# Mutations in a nanobody directed at a flavodoxin-like domain

The target is a flavodoxin-like domain-containing protein from Bilateria.

Target sequence: MKSGSRNMIVFYGSQTGTAEEFAARLAKEATRYGMKAMVADPEECEMEDLPKLQEIENSLAVFCVATYGEGDPTDNAQEFFEWLNGGDADLSGLRYAVFGLGNKTYEHYNKVGIELDAKLEQLGAERVFELGIGDDDEK

Starting nanobody, numbered sequentially rather than by an antibody scheme: EVQLQASGGGLVQAGGSLRLSCAASRSLSYFIILGWYRQAPGKQRELVASIYGRNYLNYPDSVKGRFAISRDNAENTVYLQMNSLKPEDTAVYYCNTLDRSLEEFWGQGTQVTVSS

Computed backbone of the complex, before any changes:
Amino acid sequence: MKSGSRNMIVFYGSQTGTAEEFAARLAKEATRYGMKAMVADPEECEMEDLPKLQEIENSLAVFCVATYGEGDPTDNAQEFFEWLNGGDADLSGLRYAVFGLGNKTYEHYNKVGIELDAKLEQLGAERVFELGIGDDDEK
Amino acid sequence: EVQLQASGGGLVQAGGSLRLSCAASRSLSYFIILGWYRQAPGKQRELVASIYGRNYLNYPDSVKGRFAISRDNAENTVYLQMNSLKPEDTAVYYCNTLDRSLEEFWGQGTQVTVSS
């Protein structure tokens, strides 16, 4: 994960591109508000290094995740969720926000975002914005 | 509809302080980012403060240490405390928000004039 001058990283879990597009738009808007934002694919990152983000001054991790199939993480987020659910990470000092994407007409809509939001808090991270739940039908 | 009403501007001597207020027509928790911008005559509008969520703050170097953004969720109001004011802080100040759908909303400006 490149350190440089970036202090806000927007991770996406996306199967059809919707969450990736949302993440890109959010990062662009955040930059206009003075944040040094970048977008990251968790599959291409060493997500086991997530706890090290707290070493970056004024860091923020944002997660834009879709729920796929029968309530599953998207393919690009599978390994991250497996690592996270292993239960031994310490995320104290990490600030985060989660945006869940899903379709309200399905039984498991936004399950991944809801579970991620809860798990990050359980591991010690600090929520800075209440879980955002977007409906694909509403855009 | 989201409505933002900025107030608190006025004339102040250099070295003085002012507190701007921005009242929102709905809960502040609905907005991902709350911010203040300013625009002096003949200049581009520039950010002077922002909050992501509850407490993730950002300031440009030109105002860092002198300005403080804050929020009062019970009153649905965003504040900008401006201390150690300088003539170059003279501008129209605008509050601004970004909601969960990434839609941006602007308040009407309030004039701040700092005399030397």
């Amino acid at each position: 994960m490149k350190s440089g001058s970036r202090n806000m990283i927007v991770f996406y879990g996306s199967q059809t591109g919707t969450a990736e597009e949302f993440a890109a738009r959010l990062a662009k808007e955040a930059t206009r508000y003075g944040m040094k934002a970048m977008v990251a694919d968790p599959e291409e990152c060493e997500m086991e290094d997530l706890p090290k983000l707290q070493e970056i001054e004024n860091s923020l991790a944002v997660f834009c995740v879709a729920t796929y199939g029968e309530g599953d993480p998207t393919d690009n987020a599978q390994e991250f969720f497996e690592w996270l659910n292993g239960g031994d990470a310490d995320l104290s000092g990490l600030r985060y926000a989660v945006f869940g994407l899903g379709n309200k007409t399905y039984e498991h809509y936004n399950k991944v975002g809801i579970e991620l939001d809860a798990k990050l808090e359980q591991l010690g991270a600090e929520r800075v914005f209440e879980l955002g739940i977007g409906d694909d039908d509403e855009k | 509809e989201v409505q933002l009403q900025a107030s608190g501007g006025g004339l102040v001597q250099a070295g003085g302080s002012l507190r701007l207020s921005c009242a929102a027509s709905r809960s502040l928790s609905y907005f991902i980012i709350l911010g203040w911008y300013r625009q002096a005559p003949g200049k581009q509008r520039e950010l002077v403060a922002s909050i992501y969520g509850r407490n993730y703050l950002n300031y440009p170097d030109s105002v860092k240490g002198r300005f403080a953004i804050s929020r009062d969720n019970a009153e649905n109001t965003v504040y900008l405390q401006m201390n150690s004011l300088k003539p170059e802080d003279t501008a129209v100040y605008y509050c601004n928000t970004l909601d969960r759908s990434l839609e941006e909303f602007w308040g009407q400006g309030t004039q701040v004039t700092v005399s030397s």

All structures and binding outcomes here are computed, with no measurements behind them.

## Y52K

Predicted binding strength for the Y52K variant is far lower than for the starting design. In CDR2, Y52 lies against the target's M8, M35, L60 and V128, whereas the lysine variant cannot be placed reliably. This nonpolar patch probably offers nothing to compensate a buried charge.

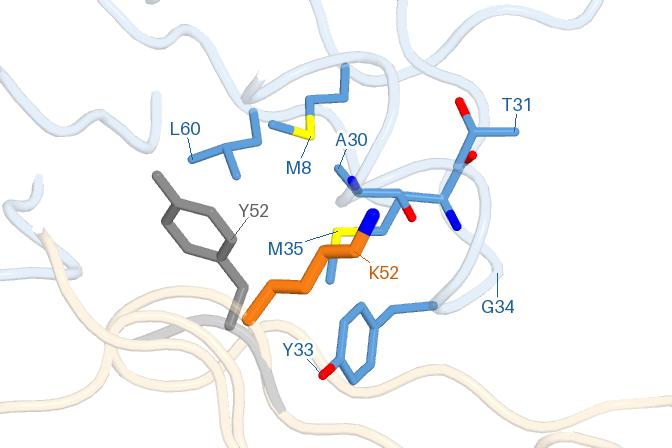
Y52K overlaid on the earlier pose near target M8, M35 and L60, with the old side chain gray, the new one orange and target residues blue. Dashes in these pictures mark polar contacts in a single prediction; the text counts only contacts that most of the models share.

## E104D

With E104D in this binder, expected binding to the target stays about the same. The shorter CDR3 acid keeps the salt bridge to target R32, losing both a hydrogen bond to Y33 and an unfavorable approach to E29. These effects may cancel, and the starting design remains the current lead.

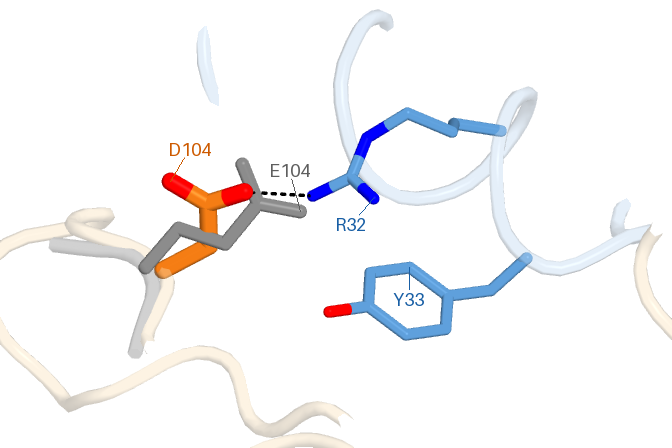
E104D beside target R32 and Y33.

## S50Y/R54K/N58Q

Carrying S50Y/R54K/N58Q, the nanobody is predicted to bind much less readily. In the lead, S50 hydrogen-bonds to the backbone of target Y33, R54 pairs with E126 and bonds to the backbones of R127 and V128, and binder N58 rests on target M35. The variant has no dependable pose. Crowding by the tyrosine is plausible, but the three effects cannot be separated.

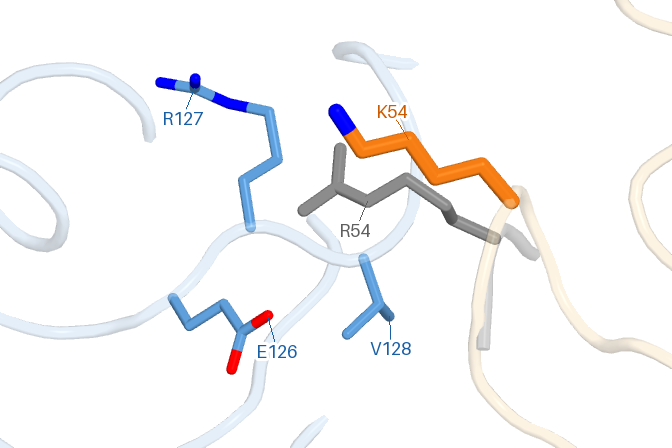
R54K with target E126, R127 and V128.

## I32S

When I32S is modeled, the complex is greatly destabilized. I32 in CDR1 sits against the target's F99 and F129, and with serine the binding geometry becomes uncertain. A small polar group is presumably a poor cover for two aromatic rings.

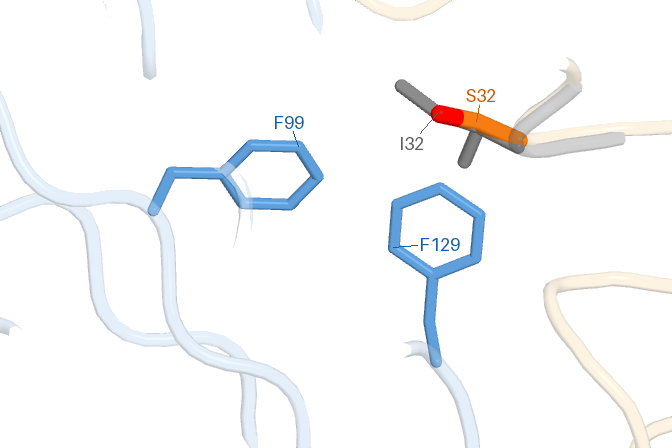
I32S superimposed on the earlier pose, with target F99 and F129.

## R100S

Once R100S is made, the predicted interaction is strengthened. The CDR3 arginine leans on target F129, while serine only grazes F22 and F99; elsewhere, binder N58 gains a hydrogen bond to target N58. Removing a bulky charge from a nonpolar surface may be the benefit. This variant becomes the current lead.

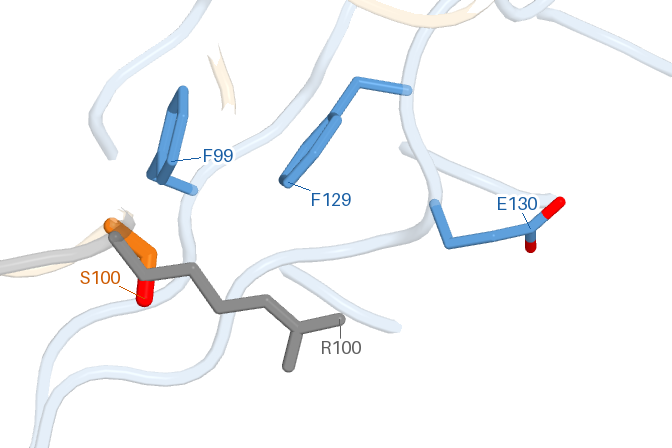
R100S near target F99, F129 and E130.

## S100M

Computed binding strength for S100M seems level with the current lead. Methionine reaches the target's F129 and G132, yet the added packing brings no evident gain over serine. This suggests that losing arginine matters more than filling its space. S100 is retained.

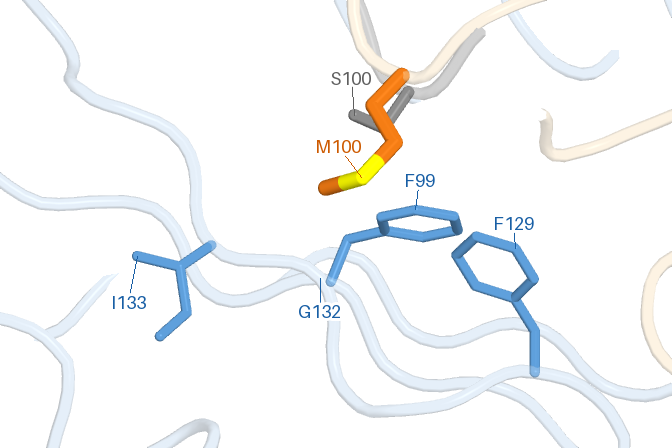
S100M with target F99, F129, G132 and I133.

## N55R

If N55R is introduced, predicted binding drops sharply. A hydrogen bond to target E126 becomes a salt bridge, but the adjoining CDR2 residues suffer: Y56 leaves target S59, and binder L57 and N58 lose their hydrogen bonds to target N58. Accommodating the long arginine apparently disturbs the loop at a cost the charge pair cannot repay.

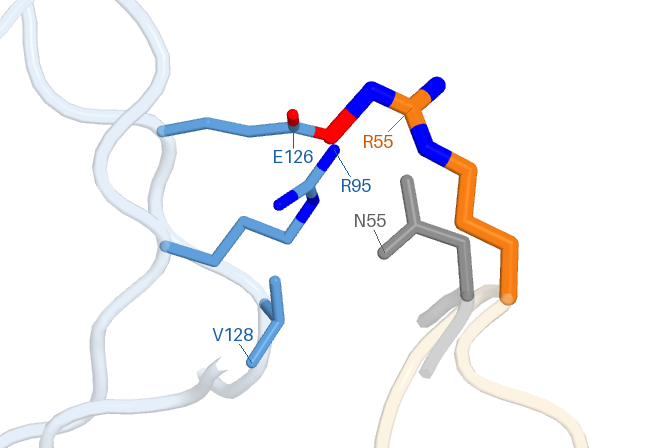
N55R beside target R95, E126 and V128.

## I33E

Bearing I33E, the binder is expected to engage the target far less readily. I33 in CDR1 nestles against the target's A30, Y33 and M35, and no trustworthy arrangement emerges for glutamate. The likely penalty is stripping water from a carboxylate in a largely nonpolar site.

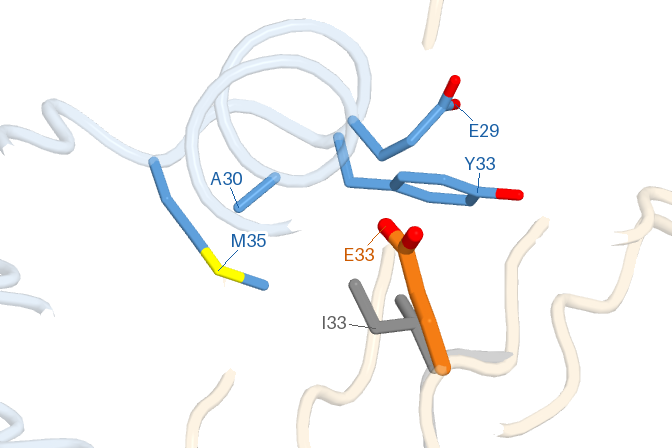
I33E placed on the earlier pose, with target E29, A30, Y33 and M35.

## I33V/Y56A/N96S

Modeling I33V/Y56A/N96S gives a destabilized complex. Binder Y56 spans the target's M35, N58, S59, L60 and R95 and hydrogen-bonds to N7 and the N58 backbone; alanine keeps only packing against N58. Neighboring Y52, N55 and L57 also lose contacts. V33 gives up target A30, while S96 preserves the bond to target Y33. Loss of the ring is the likeliest cause, although it is not tested alone.

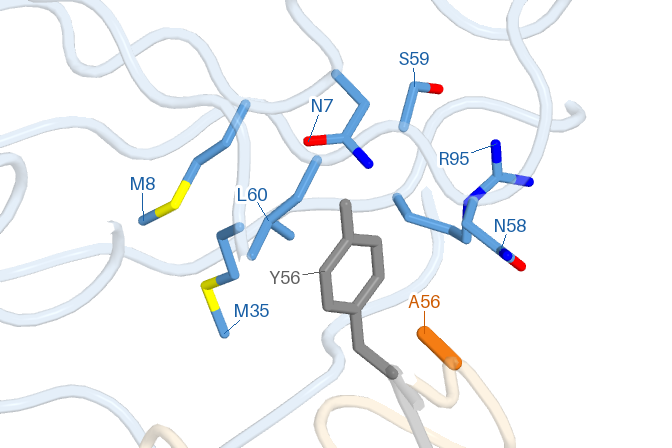
Y56A among target N7, M35, N58, S59, L60 and R95.

## F31Y

After F31Y, the computed interaction is essentially preserved. Either ring at this CDR1 position merely brushes target F129, so the added hydroxyl seems to have little to act on. The lead keeps F31.

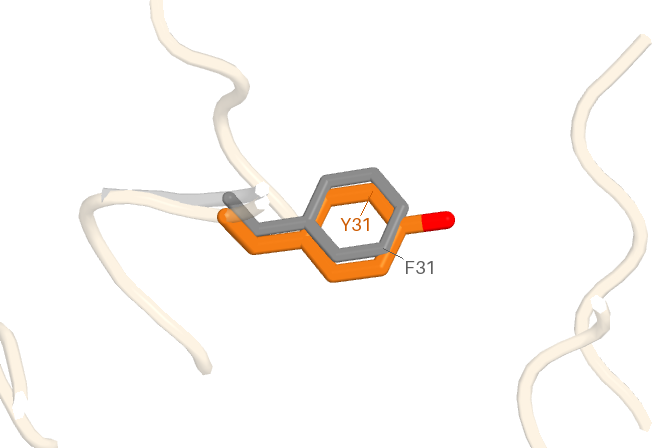
F31Y, with no target residue near enough to be drawn.

## Y52F

The Y52F variant has a higher predicted binding strength than the current lead. There, tyrosine contacts target M35, L60 and V128; phenylalanine adds M8, A97 and F99, and binder I32 now reaches target L26. Without a hydroxyl that needs a polar partner, the ring can probably settle more fully into the hydrophobic pocket. Y52F joins R100S in the lead.

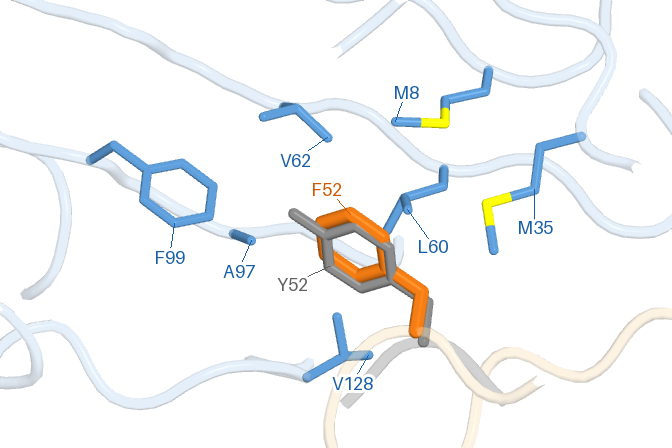
Y52F with target M8, M35, L60, A97, F99 and V128.

## Y30N/F52I/S101W

With Y30N/F52I/S101W, modeled binding falls steeply. N30 loses the tyrosine's contact with target D137, and I52 retains only M35 and L60 of the pocket. W101 finds target G134 and D135, where serine just skimmed R25. Meanwhile binder I33 parts from target A30 and M35, and N55 loses its backbone hydrogen bond to target R95. Poorer pocket filling plausibly contributes, but this variant alone cannot apportion the loss.

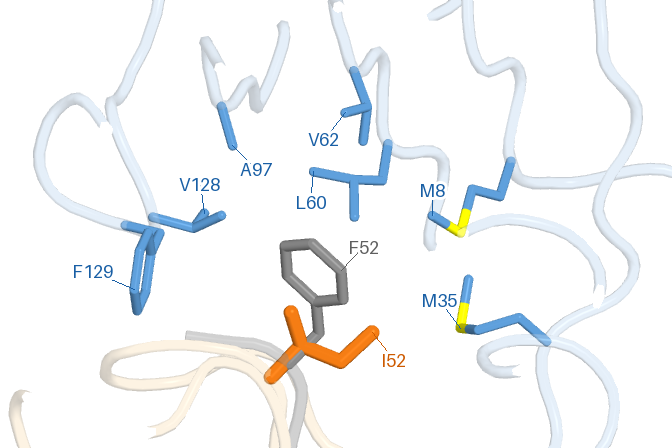
F52I near target M8, M35, L60, A97 and V128.

## Y30H/F31M/L57Y

Given Y30H/F31M/L57Y, the nanobody is predicted to bind much as before. The contact of Y30 with target D137 disappears, and H30 and M31 scarcely meet target F129. Position 57 bonds to target N58 through its backbone, which tyrosine supplies just as leucine does. R54 loses its packing on target V128 without evident net cost. None of these mutations is carried forward.

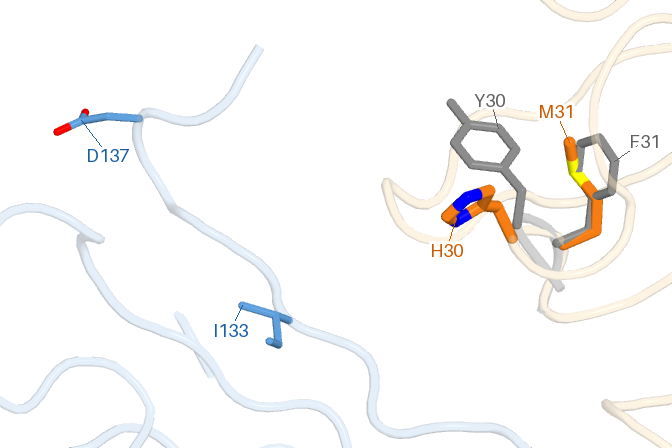
Y30H and F31M with target I133 and D137.

## Y30N/I32V/N96S

When Y30N/I32V/N96S is modeled, the complex is stabilized. N30 has no persistent contact in place of target D137, V32 keeps target F99 and F129 but releases L26, and S96, like asparagine, packs against and hydrogen-bonds to target Y33. The contacts do not explain the gain, and no single mutation can be credited. All three enter the current lead, although two appeared earlier in weaker combinations.

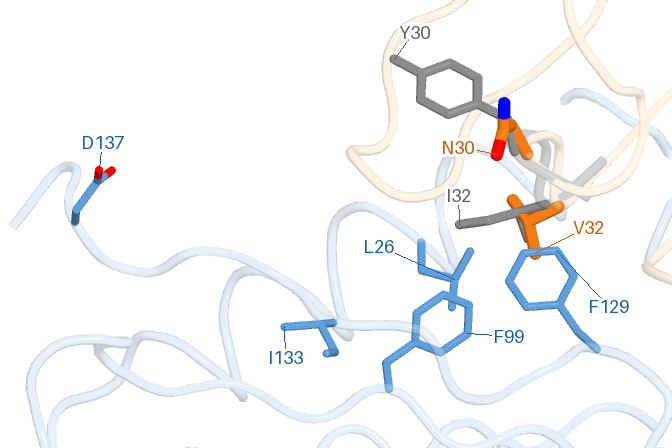
I32V and Y30N with target L26, F99, F129, I133 and D137.

## I33Y/I51V/T97I

Once I33Y/I51V/T97I is made, the predicted interaction is severely undermined. The new tyrosine adds contacts with target L26 and E29, including a hydrogen bond to the L26 backbone, and binder N58 gains one to the backbone of target Y33. However, Y56 loses target N7 and S59, and L57 loses its bond to target N58. Positions 51 and 97 remain marginal to the interface, so the larger ring may be displacing CDR2, though its effect is not isolated.

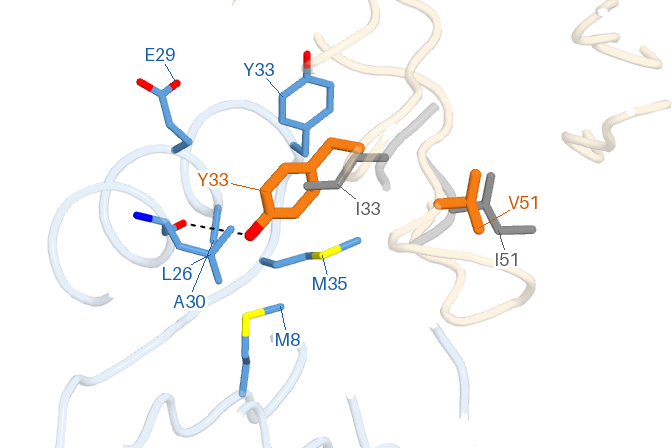
I33Y and I51V beside target M8, L26, E29, A30, Y33 and M35.

## S29G

Expected binding strength for S29G is comparable to that of the current lead. Serine and glycine alike make only glancing contact with target F129, consistent with a peripheral role for this part of CDR1. S29 stays.

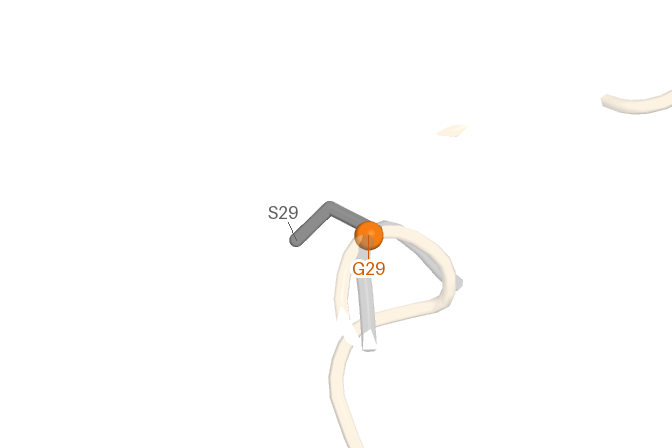
S29G, with no target residue within drawing distance.

## F52I

If F52I is made alone, predicted binding goes down. Isoleucine holds target M8, M35 and L60 but misses A97, F99 and V128, and binder I33, N55 and Y56 each lose an interaction. Hydrophobicity alone seems insufficient, since the branched side chain lacks the reach and flat face of the ring.

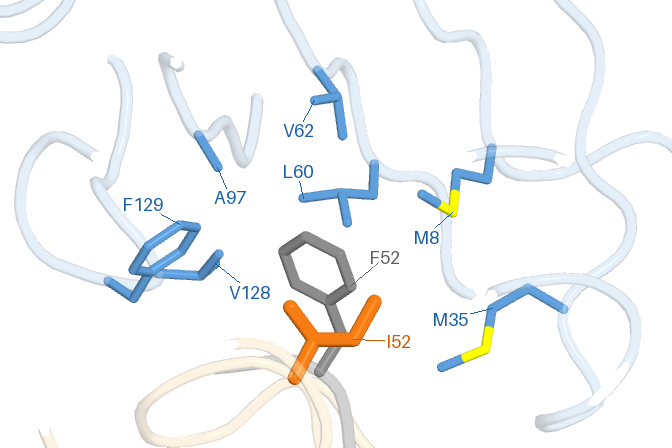
F52I with target M8, M35, L60, V62, A97, V128 and F129.

## S50D

Carrying S50D, the binder is computed to bind far less readily. Aspartate gains a salt bridge to target R6 but forfeits serine's hydrogen bond to the target Y33 backbone. F52 also loses target F99, and Y56 and L57 lose bonds to target N7 and N58, respectively. A carboxylate cannot replace a hydroxyl as a donor, which may unsettle CDR2.

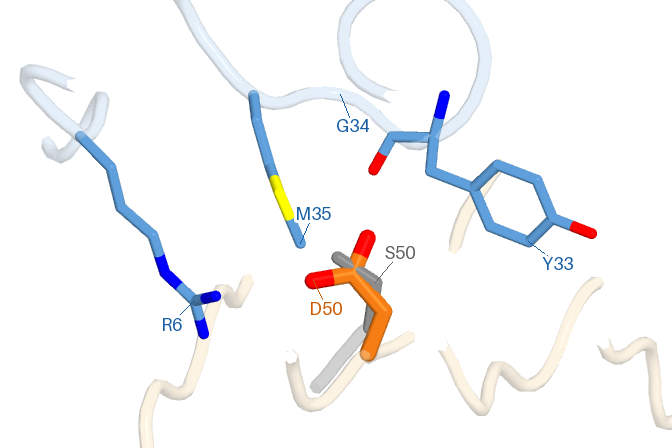
S50D near target R6, Y33, G34 and M35.

## The final design and the target's preferences

The best design is Y30N/I32V/Y52F/N96S/R100S, which has a confidently modeled interface and is predicted to bind far better than the starting nanobody.

Final sequence: EVQLQASGGGLVQAGGSLRLSCAASRSLSNFVILGWYRQAPGKQRELVASIFGRNYLNYPDSVKGRFAISRDNAENTVYLQMNSLKPEDTAVYYCSTLDSSLEEFWGQGTQVTVSS

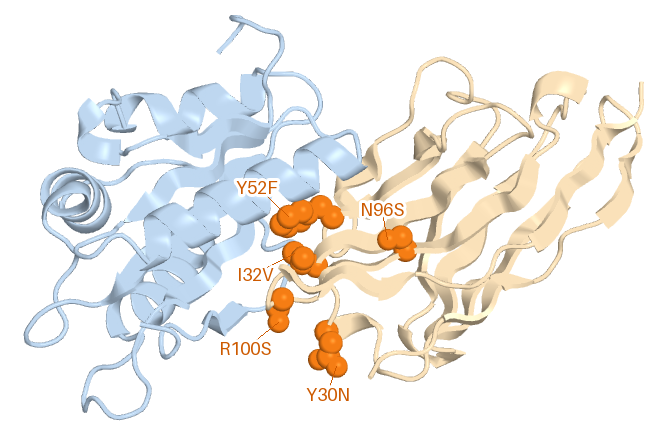
The whole final complex, with the target pale blue, the binder pale orange and side chains that differ from the start as orange spheres.

The predictions favor a closely fitted nonpolar core. At binder position 52, phenylalanine suits the pocket around target M8, M35, L60 and V128 better than tyrosine, isoleucine or lysine. Position 32 calls for valine or isoleucine against target F99 and F129, and position 33 for a medium aliphatic residue such as isoleucine. At 100, neutral serine or methionine is preferred to arginine.

Around this core, the favored designs keep the small hydroxyl of S50, R54 and N55 facing target E126, and the ring of Y56 with its hydrogen bonds. Target Y33 is enclosed by binder I33, Y37, L47, S50 and a small polar residue at 96. L98 and L102 cover the adjacent target helix, although they, like Y37 and L47, are never varied. Positions 29 to 31 and 57 appear tolerant, and either acid serves at 104.

The predictions argue against charge at 33, 50 or 52, serine at 32, arginine at 55, and probably bulky rings at 33 or 50. Above all, they disfavor new contacts, even salt bridges, that come at the expense of the hold that binder Y56 and L57 have on the target.